The surface this nanobody covers is mostly helical, with a small hydrophobic patch set among charged side chains, many of them arginines, and bordered by loops. It belongs to a GB1/RHD3-type G domain-containing protein from Actinomycetes, and the sequence shown may be just one domain of that protein.

Target sequence: MKPRLTFEEHVEMGRALASVRDELLRRNVQLANAYPQSGPPAVPAKKLDQAMRAVEAARTELENALYREHPDTAETTVYYPHSEDRVRF

Starting nanobody: QVQLVESGGGLVQPGGSLRLSCAASGFTVSRYDMGWFRQDPGKEREFVAALYEPDDLTAYADSVKGRFTISRDNAKNTLYLQMNNPKPEDTAVYYCARYPPGSYGLGNLDGVYWGQGTQVTVSS

Folding the sequences together gives this model.
């Protein structure tokens, strides 16, 4: 039987994944500024959009797990931290 | 409850300027990714501009870049779209949008809160 994440590990995971989502958004905007927004040149930005949606799906499921595993301490700021708890790469 | 109320639309001449406002209630504008969309009759809603919560990043449709500016006033809980040098092609109903957490303007629009829209007409 595998252990689940501790509450503190959920907090670290939430901060990390939110920061990854922010970086993907920054790169998506960078590509949208550098390339046409339609046709073949827009494909790399569309792929980053797909990556961001996959990260968000994982965060949603991890938040559900947080509330099941740690109901007494869970809060929305664990997987959706405020900007001061996120990092730039 | 979440509400978005657009205002400031109207008739403007090419080369002039117009500022649209989106007064928000039921949430804090600075904590969400926000955007402006527009729609002509018989056409799909078109992305215009976004202001993202991380780093206040902005993105613009190519058709408006350099002419339109998105901004917000946190004290008034209000989002703006400054429309400089408008063209007849900019004639549309403009909608304010709040994205759900973790969402943004180029992807899936499920869960977006929309305002009622404000008409902008650029005379030809």
């Amino acid at each position: 039987m595998k252990p689940r994440l501790t509450f503190e590990e959920h907090v670290e995971m939430g901060r990390a994944l939110a920061s990854v989502r922010d970086e993907l958004l920054r790169r998506n905007v960078q590509l949208a500024n550098a390339y046409p927004q339609s046709g073949p040149p827009a494909v790399p930005a569309k792929k980053l959009d797909q990556a961001m949606r996959a990260v968000e799906a994982a965060r949603t499921e991890l938040e559900n797990a947080l509330y099941r595993e740690h109901p007494d301490t869970a809060e929305t700021t664990v997987y959706y931290p405020h900007s001061e708890d996120r990092v730039r790469f | 409850q979440v509400q978005l109320v657009e205002s400031g639309g109207g008739l403007v001449q090419p080369g002039g300027s117009l500022r649209l406002s989106c007064a928000a209630s039921g949430f804090t504008v600075s904590r969400y990714d926000m955007g402006w969309f527009r729609q002509d009759p018989g056409k799909e809603r078109e992305f215009v501009a976004a202001l993202y919560e991380p780093d206040d990043l902005t993105a613009y449709a190519d058709s408006v870049k350099g002419r339109f500016t998105i901004s917000r006033d946190n004290a008034k809980n209000t989002l703006y779209l400054q429309m400089n040098n408008p063209k007849p092609e900019d004639t549309a109903v403009y909608y304010c949008a709040r994205y759900p957490p973790g969402s943004y303007g180029l992807g899936n629009l499920d869960g977006v809160y929309w305002g009622q829209g404000t008409q902008v007409t650029v005379s030809s």

All structures and binding effects described here come from computational prediction, not from measurement. Residues are numbered sequentially along each chain, without an antibody numbering scheme.

In the starting design, CDR2 rests Y52 on target L25 and V29, P54 on target D22 and L25, and L57 on target R26. Three binder acids form salt bridges to target arginines: D33 to R21, E53 to R86, and D55 to R26 and R88. Framework residues Y60 and D62 hydrogen-bond to target Q37, while CDR3 makes contact through P101, S103 and Y104. Each mutant is compared with the reference, the best design so far, which is initially the starting nanobody.

The first mutant combines Y52L, D55S and Y104D, and is expected to be a much weaker binder. It gives up the ring on target L25 and V29, the acid paired with target R26 and R88, and the ring on target L25, D49 and M52. No reliable bound structure emerges, and any of these losses could be responsible.

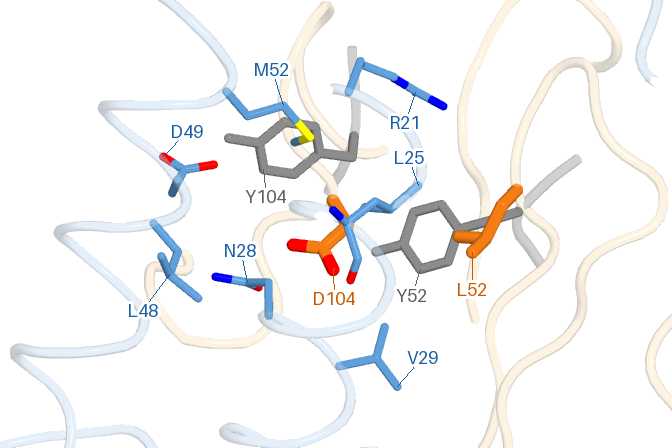
Y104D and Y52L near target L25, V29, D49 and M52, with old side chains in gray, new ones in orange and target residues in blue. Throughout, dashed lines are the polar contacts of just the one model drawn; some don't hold up in repeat predictions, and the text doesn't count them.

Y52F alone is predicted to improve binding and becomes the reference. Phenylalanine covers target L25 and V29 as tyrosine did, and binder N108 gains a contact with target R53. The rings differ only by a hydroxyl, so a reasonable inference is that this nonpolar patch suits an aromatic side chain without a polar tip.

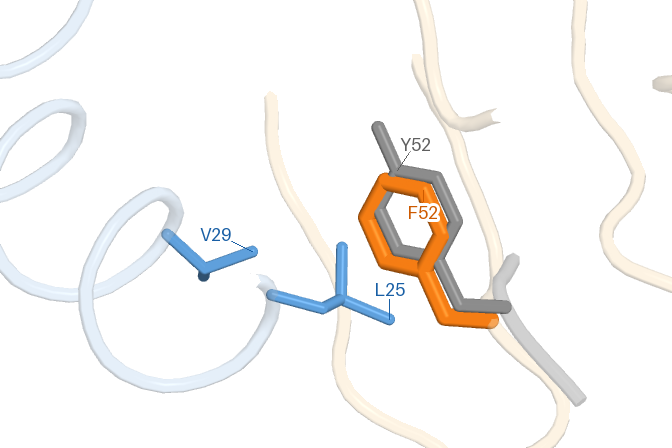
Y52F beside target L25 and V29.

Y104K, in CDR3, is expected to hurt. The tyrosine lies against target L25 and M52, whereas the lysine lies along target R53 and E56. It forms no salt bridge there, so with the loop in this arrangement it seems to offer little in exchange for the lost hydrophobic packing.

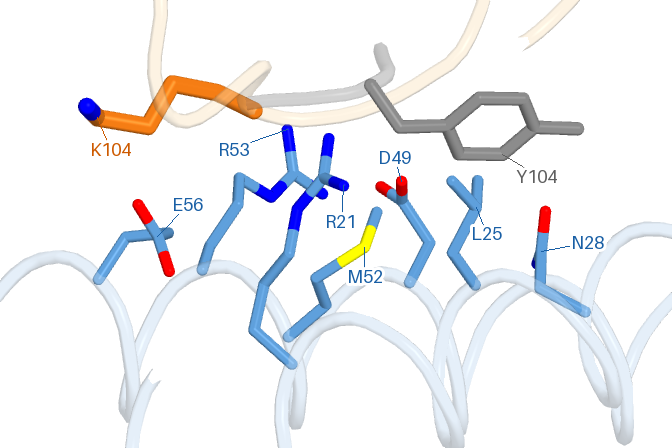
Y104K among target L25, M52, R53 and E56.

Together, G102A, S103N and Y104K are far inferior by the score. In the reference, G102 only grazes target R21, E56 and R59, S103 has no consistent partner, and Y104 provides the packing for this stretch. The mutant cannot be placed on the target with confidence, so contacts do not explain why it falls further than Y104K alone.

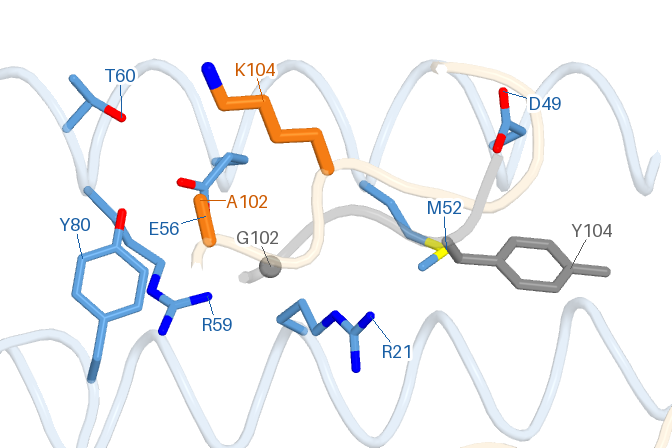
Y104K and G102A, laid onto the earlier design's pose, near target R21, M52, E56 and R59.

L57D, in CDR2, is predicted to impair binding severely. Leucine rests against target R26, and although an acid might seem a natural partner for arginine, the mutant has no dependable binding mode. Arginine also offers a hydrocarbon stem for packing, which a short, charged aspartate is probably poor at covering.

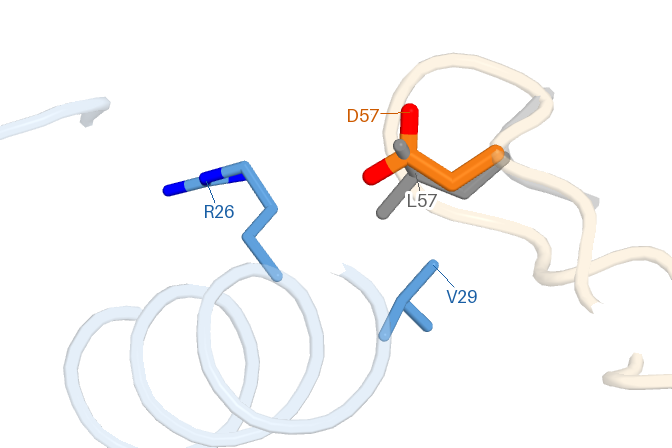
L57D next to target R26 and V29.

A mutant carrying E53K, A59T and Y104V is expected to be a weaker binder. The salt bridge to target R86 gives way to two positive charges close together, and the smaller valine keeps target M52 but no longer reaches L25. The new threonine merely brushes target V29, A32 and N33. Repulsion and reduced packing are both plausible causes.

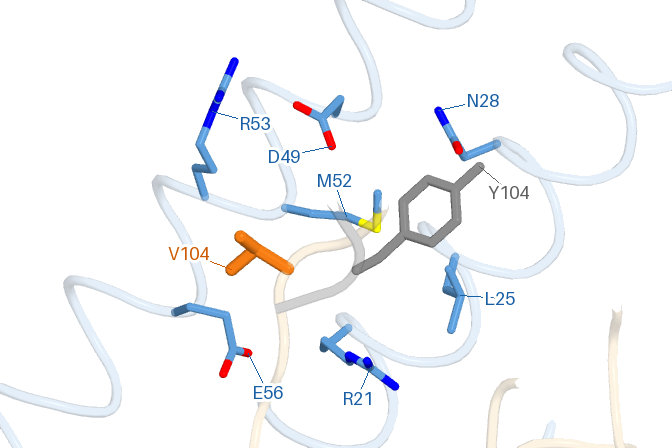
Y104V with target L25, M52 and their neighbors.

R31T, in CDR1, leaves predicted binding about the same, and the reference stands. Arginine hydrogen-bonds to target H82 and leans against it, while threonine makes no lasting contact. An interaction can appear in a model and yet contribute little, perhaps because water serves as an equally good partner.

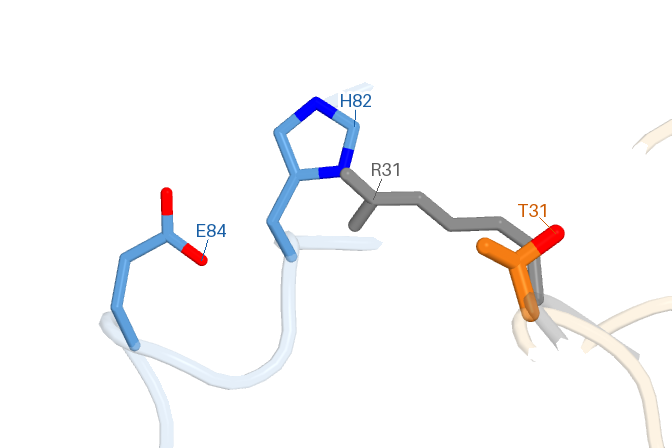
R31T near target H82 and E84.

D33K, also in CDR1, is predicted to diminish binding sharply. It replaces the acid that pairs with target R21, and no trustworthy complex results. The likely reason is that reversing the charge both removes an attraction and brings a positive group toward the arginine.

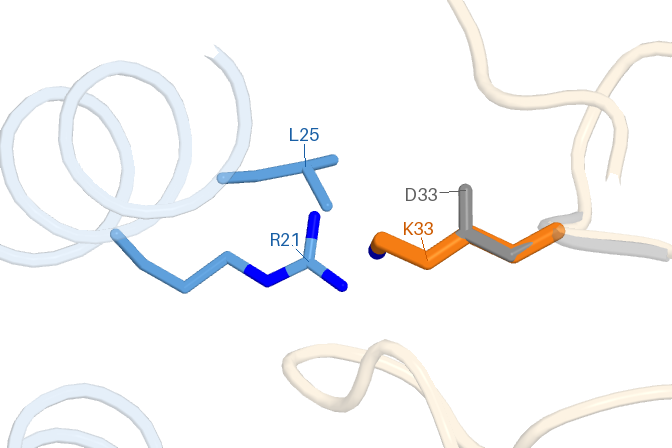
D33K, laid onto the earlier design's pose, beside target R21 and L25.

The combination of F52M, L57K and G105L is expected to hurt badly. It takes the ring off target L25 and V29, puts a positive charge where leucine met target R26, and adds bulk where glycine skimmed target D49 and R53. Each could be costly, but the mutant's placement is too uncertain to tell them apart.

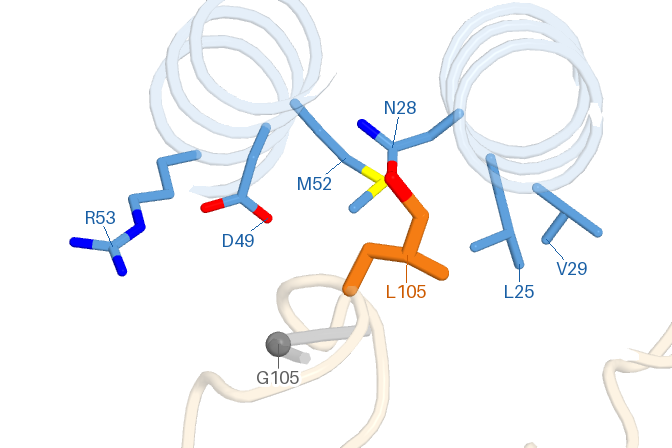
G105L with target D49, M52 and R53.

P101R, G102A and L109Q, all in CDR3, are together predicted to boost binding, and they join F52 in the reference. Where proline only grazed target E56 and Y80, arginine forms a salt bridge with target E63 and lies against Y80. A102 settles onto target R21, while position 109 still has no steady partner.

Elsewhere, binder A59 meets target V29, and binder K65 and S103 gain hydrogen bonds to target N33 and R21, respectively. Binder Y104 leaves target L25, and binder N108 leaves target R53. The new salt bridge is an appealing explanation, though this mutant does not isolate it.

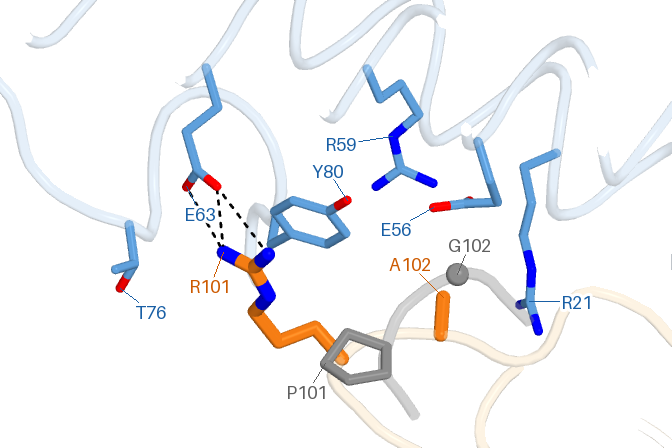
G102A and P101R with target R21, E63 and Y80.

S103N is inferior by the score to this new reference. Serine hydrogen-bonds to target R21 through both backbone and side chain, and asparagine keeps only the backbone bond. Binder A102 also loses target R21, and binder K65 loses target N33. A new contact between binder Y104 and target M52 apparently does not compensate.

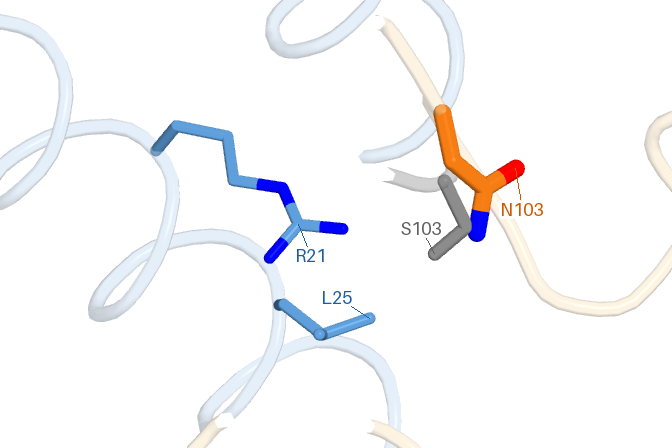
S103N beside target R21 and L25.

With S103N, Y104K and V112L, the nanobody is expected to be a far weaker binder. N103 loses the serine's hydrogen bonds and hardly reaches target R21, M52 and E56. The reference's Y104 rests on target R53 and E56, and lysine keeps only R53, adding a backbone hydrogen bond. Position 112 has no stable contact before or after. Binder A102 trades target R21 for E56 and binder K65 releases target N33, suggesting a loop loosened from R21 without a good alternative.

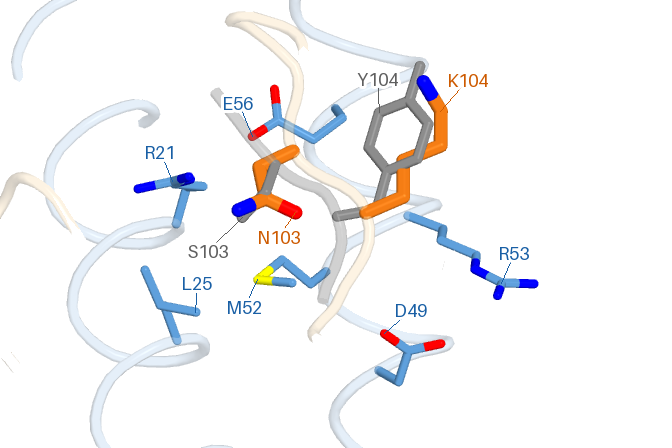
Y104K and S103N among target R21, M52, R53 and E56.

Combining Y99G, S103N and Y104K is predicted to improve binding, and all three mutations enter the reference. Position 103 leaves target R21, and its asparagine hydrogen-bonds to target D22 and R59, with a backbone bond to R59 and packing against R86. Position 104 moves from target R53 and E56 to hydrogen-bond with target T60 and lie along Y80. Binder A59 and A102 lose their packing on target V29 and R21.

Position 99 makes no steady contact as either tyrosine or glycine. Since S103N and Y104K are unfavorable in the earlier mutants, glycine's flexibility may be what lets the loop carry them to new partners. That remains an inference, because Y99G is not tested alone, but it shows why a rejected mutation can deserve another look in a different setting.

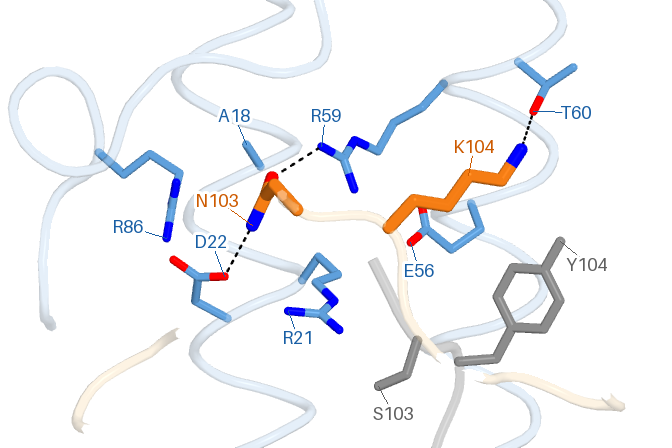
S103N and Y104K near target D22, R59, T60 and R86, with the old binder laid onto the new pose.

The set D33N, N103G and K104Y is far inferior by the score. Neutral N33 loses the salt bridge to target R21, G103 gives up the bonds to target D22 and R59, and Y104 abandons target T60 and Y80. Only glancing contacts replace them, and binder D62 also loses a hydrogen bond to target Q37. The cost probably reflects several polar anchors disappearing at once.

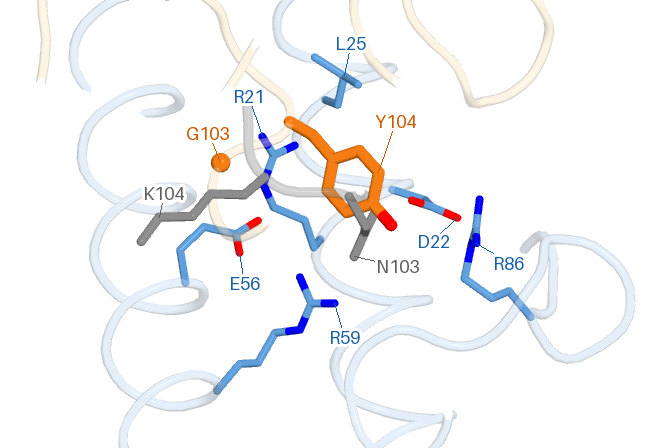
N103G and K104Y near target R21, D22, E56 and R59, with the old binder laid onto the new pose.

P54N, T58S and N103L together are predicted to diminish binding greatly. N54 hydrogen-bonds to target D22 but lacks proline's contact with target L25, and position 58 still just brushes target V29. Leucine's side chain cannot make the hydrogen bonds of N103 and scarcely meets target R21. The whole nanobody shifts, with F52 losing target V29 and K104 losing target T60 and Y80, so the penalty may be spread across the interface.

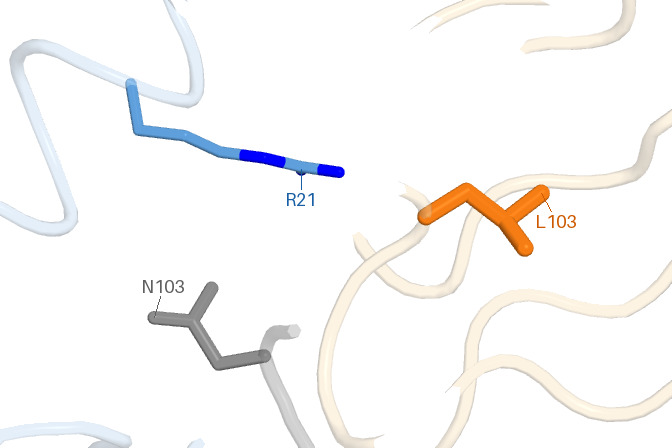
N103L near target R21, with the old binder laid onto the new pose.

R101Y is expected to hurt a great deal. Tyrosine still contacts target Y80 and adds T76, but cannot form the salt bridge to target E63. Binder N103 also loses its backbone bond to target R59, and binder K104 its bond to target T60. This single mutation suggests that the arginine both supplies a charge pair and steadies the neighboring loop.

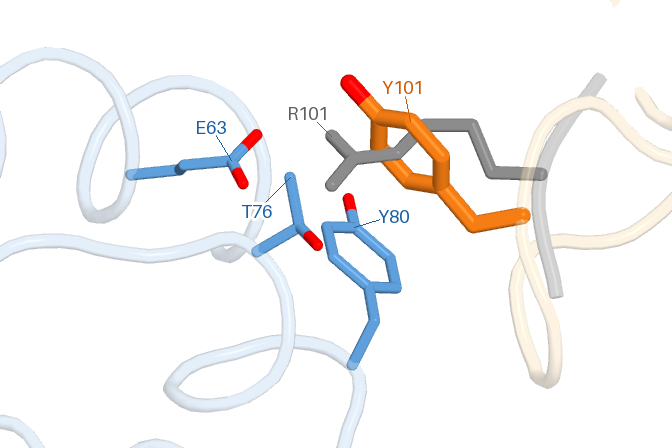
R101Y with target E63, T76 and Y80.

E53R is predicted to impair binding heavily. The glutamate's salt bridge to target R86 is removed, and no convincing bound arrangement is found. As with the earlier mutant containing E53K, a positive side chain facing an arginine is the probable trouble.

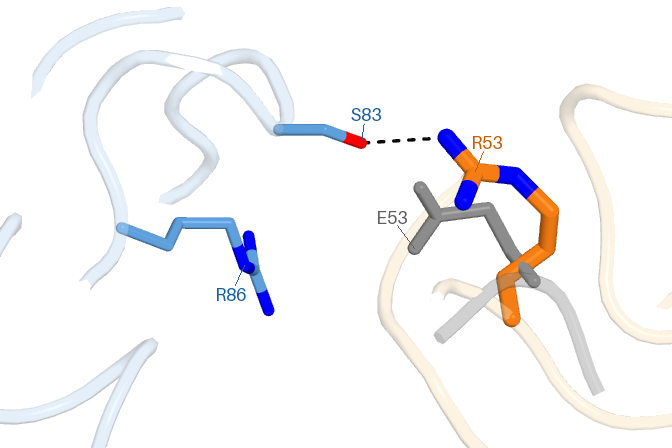
E53R beside target S83 and R86.

The best design overall carries Y52F, Y99G, P101R, G102A, S103N, Y104K and L109Q. It is far superior by the score to the starting nanobody, and its interface is predicted with confidence.

Final nanobody: QVQLVESGGGLVQPGGSLRLSCAASGFTVSRYDMGWFRQDPGKEREFVAALFEPDDLTAYADSVKGRFTISRDNAKNTLYLQMNNPKPEDTAVYYCARGPRANKGLGNQDGVYWGQGTQVTVSS

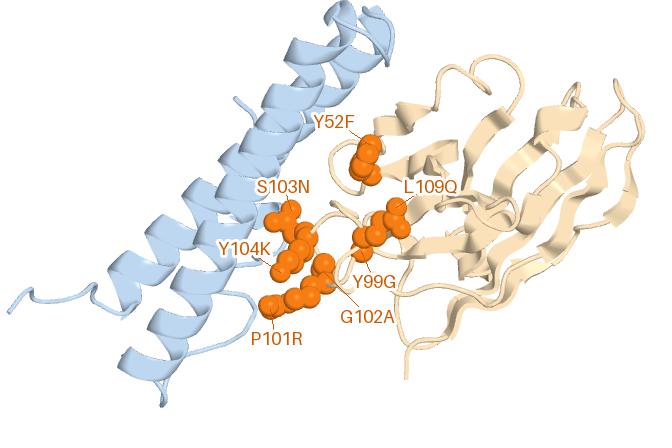
The whole final complex, with the target in pale blue, the binder in pale orange and side chains that differ from the start as orange spheres.

The predictions favor a binder that meets this target's arginines with acids: D33 for target R21, E53 for target R86, and D55 for target R26 and R88, although D55 is changed only alongside other residues. They also favor nonpolar packing from CDR2, with phenylalanine at 52 over target L25 and V29, proline at 54 beside it, and leucine at 57 against target R26. Framework Y60, D62 and K65 add hydrogen bonds to target Q37 and N33, but are not tested by mutation.

In CDR3, the preferred arrangement has arginine at 101 reaching target E63, asparagine at 103 bonding to target D22 and R59, and lysine at 104 on target T60 and Y80. The latter two are favored only in the company of glycine at 99, so the three are best kept together. The changes to avoid, by these predictions, are positive charges at binder positions 33 and 53, aspartate at 57 and tyrosine at 101, and probably also lysine at 57 or the removal of the polar side chain at 103.